# Reading the interface between a minibinder and a cupin domain

Target, a cupin domain-containing protein from Haloarchaeobius: MERVDIDDVEPAFMDGSDLDRRGLSKHLGTEDLAINYYAIEPGEALSGGMHAHFDQEEVFYVVEGEVTFQTPEEEFVVGEHEVVRFAPGDFQTSVNDGDEVAVVIALGAPKPSEDIRVPMECRECGESETLQFLMTEDGQYLRCPECDNQFEAPV

Starting minibinder, 77 residues: LEEYINPKKLGEGEVLVSKMKKDDNTTYYFIWREDLDTKAILQLKVYLKDEDGNFTLVGKFDDPNFDLFMIATHLRR

Modelled complex:
Amino acid sequence: MERVDIDDVEPAFMDGSDLDRRGLSKHLGTEDLAINYYAIEPGEALSGGMHAHFDQEEVFYVVEGEVTFQTPEEEFVVGEHEVVRFAPGDFQTSVNDGDEVAVVIALGAPKPSEDIRVPMECRECGESETLQFLMTEDGQYLRCPECDNQFEAPV
Amino acid sequence: LEEYINPKKLGEGEVLVSKMKKDDNTTYYFIWREDLDTKAILQLKVYLKDEDGNFTLVGKFDDPNFDLFMIATHLRR
Repeated sequence: MERVDIDDVEPAFMDGSDLDRRGLSKHLGTEDLAINYYAIEPGEALSGGMHAHFDQEEVFYVVEGEVTFQTPEEEFVVGEHEVVRFAPGDFQTSVNDGDEVAVVIALGAPKPSEDIRVPMECRECGESETLQFLMTEDGQYLRCPECDNQFEAPV
Repeated sequence: LEEYINPKKLGEGEVLVSKMKKDDNTTYYFIWREDLDTKAILQLKVYLKDEDGNFTLVGKFDDPNFDLFMIATHLRR
């Protein structure tokens, strides 16, 4: 049995970001469950673009405030004491469009997520509606999962 | 004081995961640290290499397992 007080977890540091992110998985010793705490200032996003985890489901519990989610089909608000699930392959992006700090517990399983996709069609083979995001020691790339065509990720 | 490091001379258990151009003369370097026994990812550090070749610590994450996309996309903004 492991427990942690979130207030005792040192927030991540990232220059130019006001996002208060605290990874809880390491402190709890979870093997399959990724769990993070977020405090999200008005106007701040959890990610810089629409993406999907093809090997992980995600759940967001909004503890207080609200977060606006956008999918390819719709845009909706998840408010205090609401929970939303994204299945593997469900595209989303999110931002705090509210007036107050949003507090969110984010859950992902199984961890780690190694198959992150962006909603971009492969122009070489036309067989995939998605490209895989890759971080390599030489750079960051988008790769077609069907034909392996790869190019530098756009900013 | 910001911590300075040369990513080409990595410490014990450190691995260069990726790099990402910020502009023509500056580059982000993503270095994670692994547990020597279990190979579990213990920490991610992000450095900015400036045009003079100096490295500045610009990000530190003690549990980065599923957030690499979030980190990369935030740095691009």

The binder's first strand lies against target residues Met135 to Gln140, and its fourth runs along target Phe13 to Asp15. A binder loop passes target Arg21 and Lys26, then leads into a helix that reaches target His51, Ile116, Val118 and Phe133.

All structures and outcomes here are computed predictions of the interface, not measurements. Each design makes replacements in the binder and is compared with the baseline, the best design so far.

## Serine 18 to glutamine, phenylalanine 66 to leucine, phenylalanine 69 to asparagine

Q: What are these replacements likely to do to binding?

A: Likely diminish it greatly, and the baseline stays. No reliable pose emerges. In the baseline, Ser18 hydrogen-bonds to the backbone of target Thr136 and Gly139, Phe66 touches target Asn36, and Phe69 nestles among target His51, Ile116, Val118 and Phe133. Small, polar asparagine plausibly suits that largely hydrophobic pocket poorly, though any of the three could contribute.

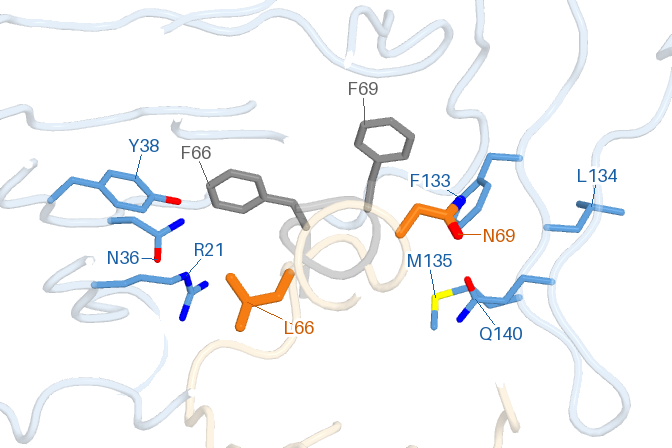
Phenylalanine 69 to asparagine and phenylalanine 66 to leucine, overlaid on the baseline pose near target Asn36 and Phe133, with old side chains gray, new ones orange and target residues blue. Here and below, any dashes link polar atoms that lie close in one sampled model; only those that persist from model to model count as bonds in the text.

## Valine 17 to isoleucine, alanine 72 to valine

Q: Is this variant predicted to strengthen or weaken binding?

A: Predicted to strengthen it, so it becomes the baseline. Ile17 keeps the backbone hydrogen bond to target Glu137. On the helix, Ala72 only grazes the target, whereas Val72 rests against target Phe133, Met135 and Gln140. Filling that gap is a plausible explanation, although the replacements are not tested separately.

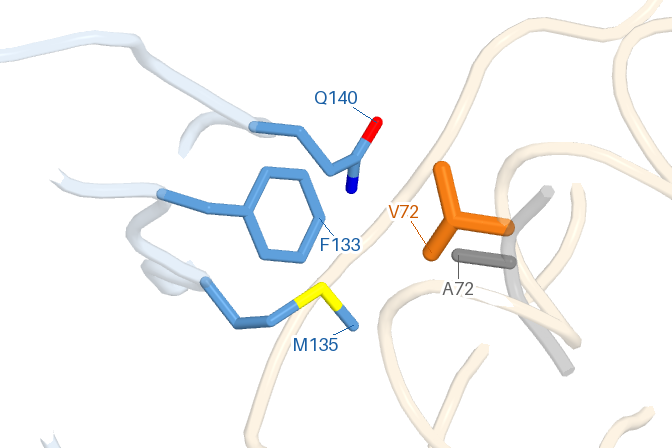
Alanine 72 to valine beside target Phe133, Met135 and Gln140.

## Leucine 57 to valine, aspartate 63 to glutamate, asparagine 65 to proline

Q: Would these tighten or loosen the grip on the target?

A: Loosen it sharply, by prediction, with no dependable pose; the baseline stands. In the baseline, Leu57 touches target Phe13, Asp63 hydrogen-bonds with target Arg21 and Ser25, and Asn65 makes little contact. A longer acid and a rigid proline may distort the loop.

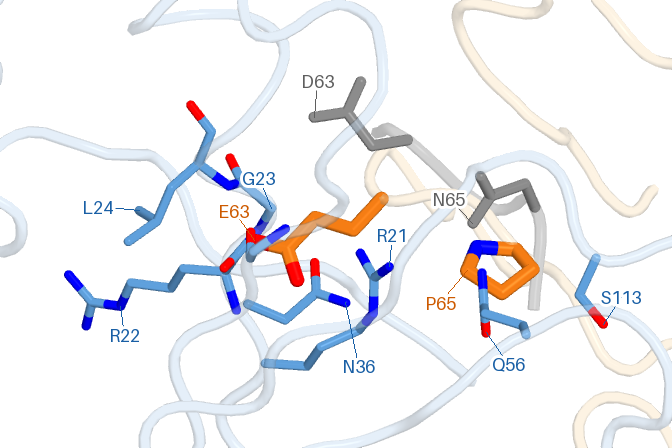
Aspartate 63 to glutamate and asparagine 65 to proline, overlaid on the baseline pose near target Arg21 and Asn36.

## Lysine 19 to arginine, leucine 68 to proline

Q: How is binding affected by this pair?

A: Very negatively in the prediction, so neither is kept. Arg19 adds a salt bridge to target Asp138, and Pro68 adds target Ile116 to its contact with target Met135. However, the pose shifts, separating Phe61 from target Arg21 and Val72 from target Met135. New contacts alone do not guarantee a better fit.

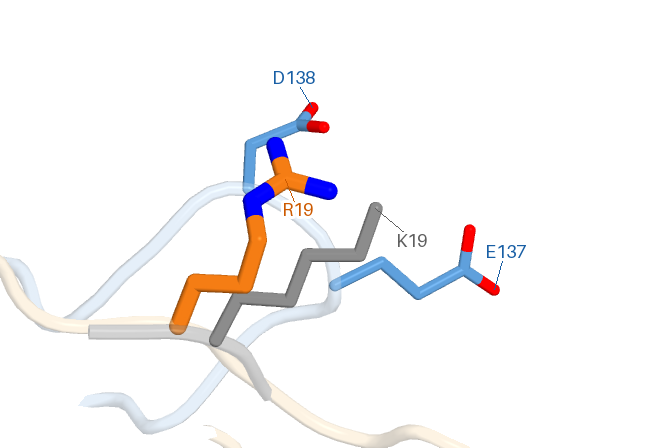
Lysine 19 to arginine beside target Glu137 and Asp138.

## Lysine 60 to phenylalanine, asparagine 65 to aspartate

Q: Would this variant hurt the binder's grip?

A: No, it is expected to improve it, and both replacements carry forward. Phe60 preserves the backbone pairing and packing with target Phe13. Where Asn65 hardly touches, Asp65 forms a salt bridge with target Lys111 and hydrogen-bonds with target Arg21 and Ser25. Binder Asp63 also gains a salt bridge to target Arg21. Negative charge appears to suit this basic patch.

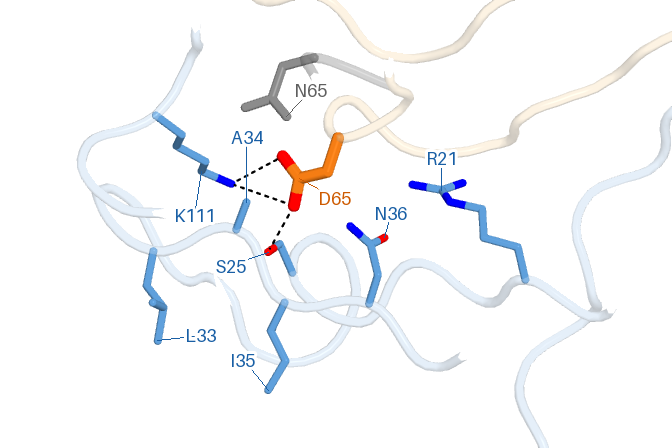
Asparagine 65 to aspartate among target Arg21, Ser25 and Lys111.

## Leucine 57 to lysine, valine 58 to phenylalanine

Q: Should this be considered a gain-of-binding variant?

A: No, it loses heavily in predicted binding and is set aside. Its placement is too uncertain to read contacts from. In the baseline, Leu57 brushes target Phe13, while Val58 pairs through its backbone with target Asp15. A bulky ring might crowd that strand pairing.

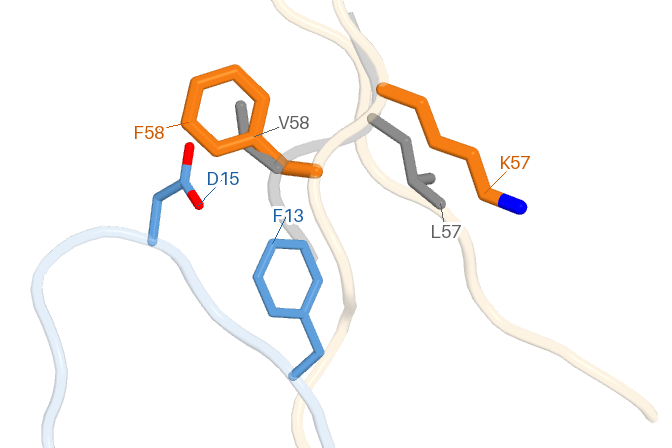
Valine 58 to phenylalanine and leucine 57 to lysine, overlaid on the baseline pose by target Phe13 and Asp15.

## Leucine 1 to valine, phenylalanine 30 to tyrosine, aspartate 65 to tyrosine

Q: What is this trio likely to do to binding?

A: Likely diminish it severely, leaving the baseline unchanged. Position 1 makes no lasting target contact, and Tyr30 still meets target Met135. Tyr65 leans on target Lys111 and Pro112 but gives up aspartate's salt bridge and hydrogen bonds, the most evident suspect.

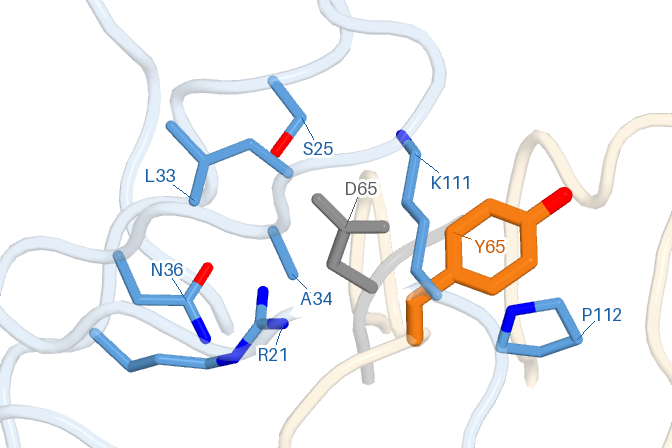
Aspartate 65 to tyrosine near target Lys111 and Pro112.

## Valine 58 to alanine, phenylalanine 66 to methionine, leucine 75 to glutamine

Q: Are these predicted to strengthen or weaken binding?

A: Predicted to weaken it greatly, so none is kept. Ala58 retains its backbone bond to target Asp15 but loses the packing. Met66 presses against target Arg21 and Arg22, and Gln75 adds a bond to the target Asp15 backbone. Meanwhile Asp63 and Asp65 lose their bonds to target Arg21, which may outweigh those additions.

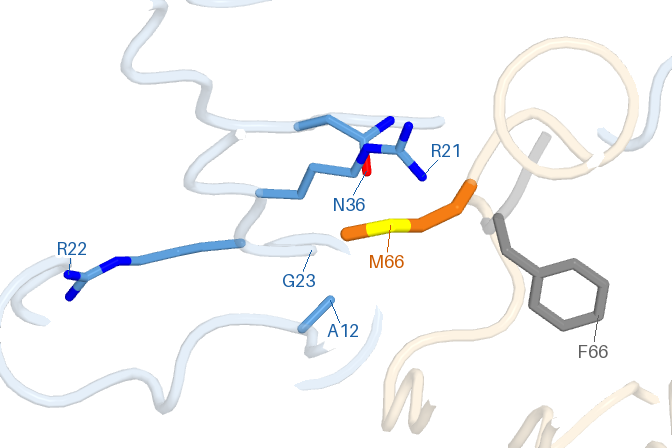
Phenylalanine 66 to methionine beside target Arg21 and Arg22.

## Lysine 8 to leucine, lysine 19 to arginine, valine 46 to isoleucine

Q: Would these tighten or loosen the grip?

A: Tighten it, as modelled, making a new baseline. Positions 8 and 46 have no steady target contact. Arg19 keeps its backbone bond to target Gln140 and adds hydrogen bonds to the target Glu137 backbone. Elsewhere, Lys22 and Tyr28 engage target Asp15, while some helix contacts lapse. Arginine 19 therefore seems an unlikely sole cause of the earlier loss alongside proline 68.

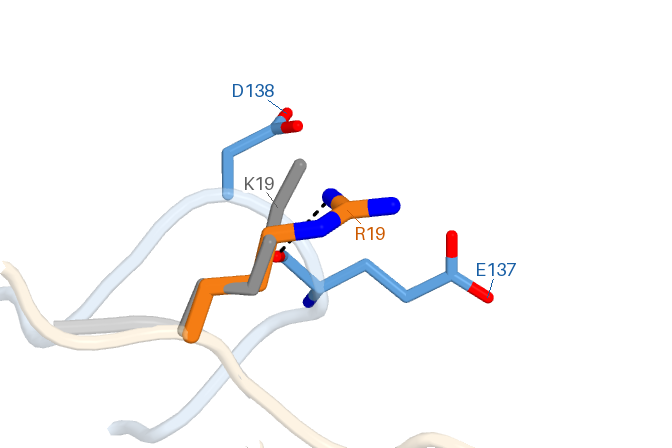
Lysine 19 to arginine next to target Glu137 and Asp138.

## Methionine 70 to alanine, histidine 74 to glutamine

Q: How is binding affected by these helix replacements?

A: It isn't, really, in the prediction, and the baseline stays. Position 70 trades contact with target Tyr38 for target Ser47. Gln74 keeps histidine's contact with target Met14 and its bond to the target Ala45 backbone, suggesting that another polar side chain can serve.

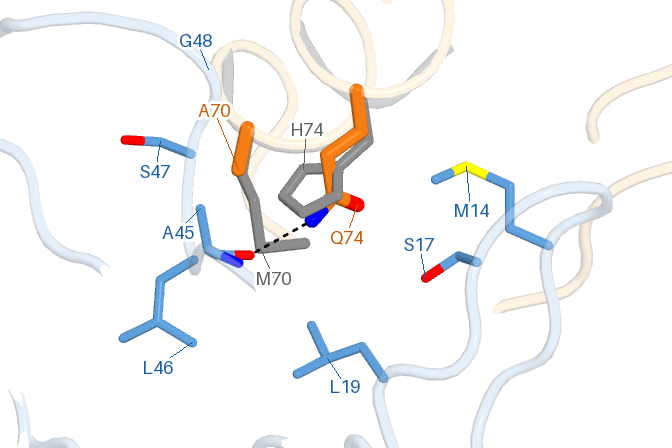
Histidine 74 to glutamine and methionine 70 to alanine near target Met14, Ala45 and Ser47.

## Tryptophan 32 to glutamate, leucine 68 to proline

Q: Would this variant hurt the grip?

A: No, predicted binding holds steady, and the baseline is retained. Position 32 makes no lasting target contact, and Pro68 again touches target Ile116 and Met135. Proline is often tolerated near the start of a helix, but the contacts do not explain why it fares differently here than before.

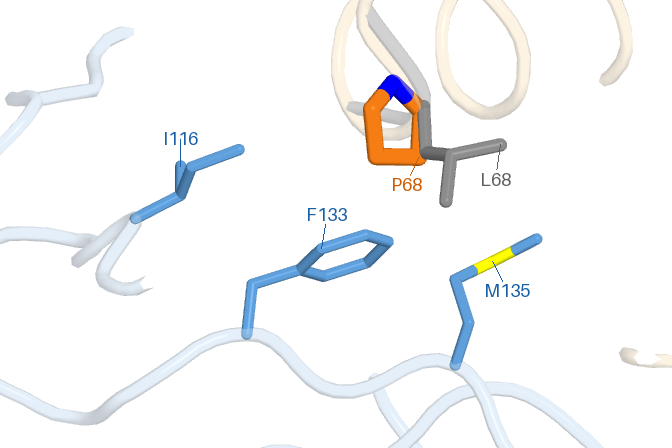
Leucine 68 to proline beside target Ile116 and Met135.

## Isoleucine 17 to valine, serine 18 to leucine

Q: Should this be considered a gain-of-binding variant?

A: No, it loses predicted binding and is dropped. Val17 still pairs with target Glu137. Leu18 touches target Gly139 and Gln140 but cannot reproduce serine's hydrogen bonds to target Thr136, Gly139 and Gln140. This turn in the target probably prefers a small hydroxyl-bearing partner.

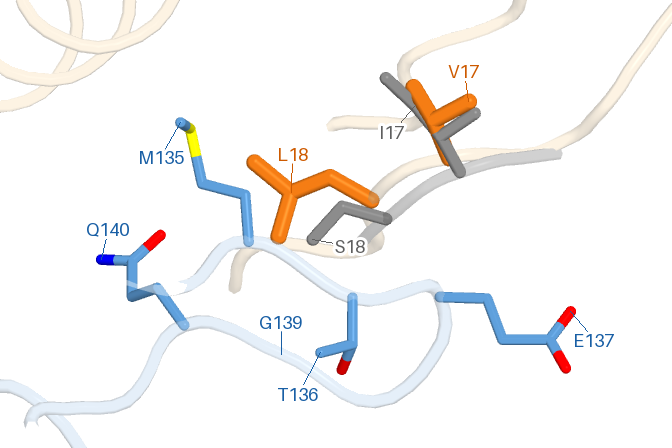
Serine 18 to leucine and isoleucine 17 to valine along target Met135 to Gln140.

## Aspartate 65 to asparagine, arginine 76 to leucine

Q: What is this pair likely to do to binding?

A: Likely diminish it greatly, so the baseline holds. Asn65 remains beside target Lys111 but loses the salt bridge and aspartate's hydrogen bonds. Leu76 still touches target Val155 but lacks arginine's bonds to target Gln140 and Ala153. Either polar loss could matter.

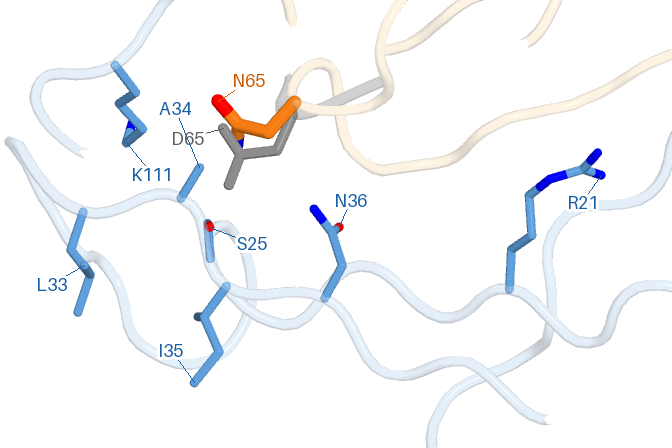
Aspartate 65 to asparagine among target Arg21, Ser25 and Lys111.

## Phenylalanine 30 to leucine, phenylalanine 69 to isoleucine

Q: Is this variant predicted to strengthen or weaken binding?

A: Predicted to weaken it, and it is not kept. Leu30 scarcely reaches target Met135, which phenylalanine contacts well. Ile69 retains target His51, Ile116 and Phe133 but loses target Gly49 and Val118. Hydrophobicity without the ring's reach may be insufficient.

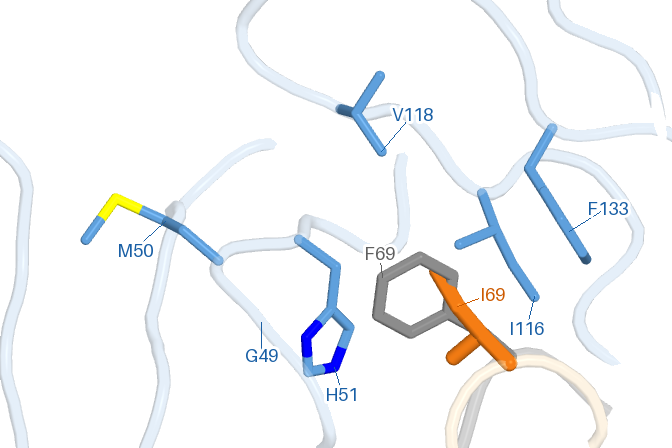
Phenylalanine 69 to isoleucine among target His51, Ile116, Val118 and Phe133.

## Glycine 59 to glutamate, arginine 76 to tyrosine

Q: Would these tighten or loosen the grip?

A: Loosen it drastically, by prediction, with no trustworthy pose; the baseline remains. Gly59 skims target Phe13 and Met14, where a side chain may not fit. Tyrosine may also be unable to match Arg76's bonds to target Gln140 and Ala153.

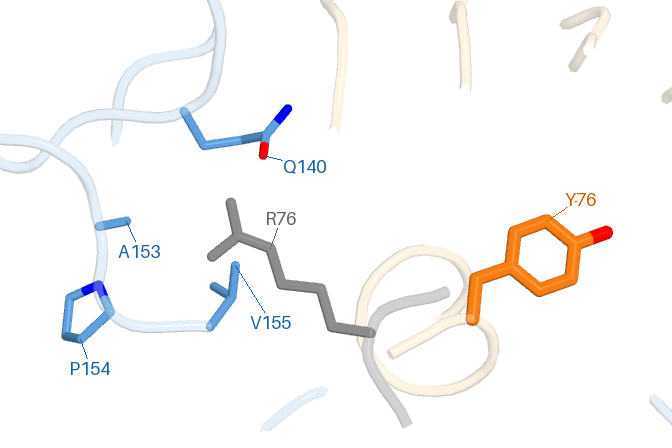
Arginine 76 to tyrosine, overlaid on the baseline pose near target Gln140, Ala153 and Val155.

## Leucine 68 to valine, histidine 74 to threonine

Q: How is binding affected by this pair?

A: Hardly at all in the prediction, so the baseline stays. Val68 still meets target Met135. Thr74 keeps target Met14 but loses target Ser47 and the bond to target Ala45, suggesting that those contacts are dispensable.

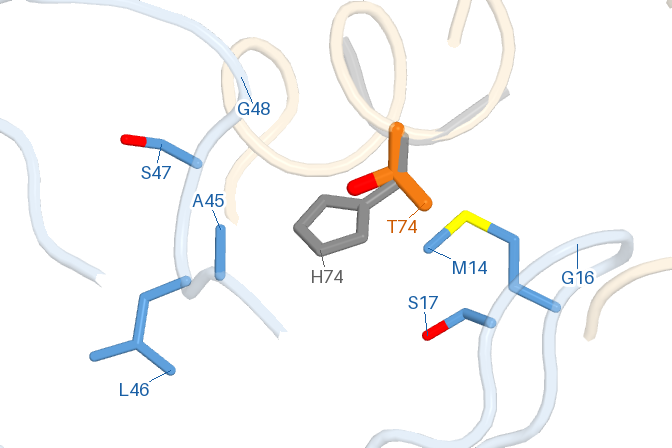
Histidine 74 to threonine near target Met14, Ala45 and Ser47.

## The best design and what the target wants

The best design carries Leu8, Ile17, Arg19, Ile46, Phe60, Asp65 and Val72. It is predicted to bind far better than the start, with a confidently modelled interface.

Final sequence: LEEYINPLKLGEGEVLISRMKKDDNTTYYFIWREDLDTKAILQLKIYLKDEDGNFTLVGFFDDPDFDLFMIVTHLRR

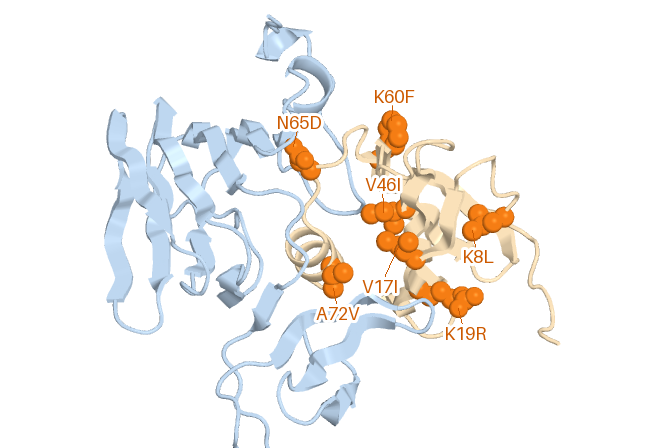
The final complex, with the target pale blue, the binder pale orange and side chains that differ from the start as orange spheres.

Because replacements come in groups, preferences at single positions are inferences. The predictions favor two binder strands held by backbone hydrogen bonds: positions 17 and 19 against target Glu137, and 58 and 60 against target Asp15 and Phe13. Along these strands, they favor a small hydrogen-bonding serine at 18, a compact valine at 58 and glycine at 59. In the loop, they favor aspartates at 63 and 65, facing target Arg21 and Lys111.

On the helix, the predictions favor a large aromatic ring at 69 in the pocket by target Val118 and Phe133, valine at 72 against target Phe133 and Met135, and arginine at 76 bonding to target Gln140 and Ala153. Phe30 adds packing on target Met135, while positions 68, 70 and 74 appear more tolerant. The changes to avoid are shrinking the ring at 69, enlarging Ser18, crowding the fourth strand, and removing the charge at 65 or 76.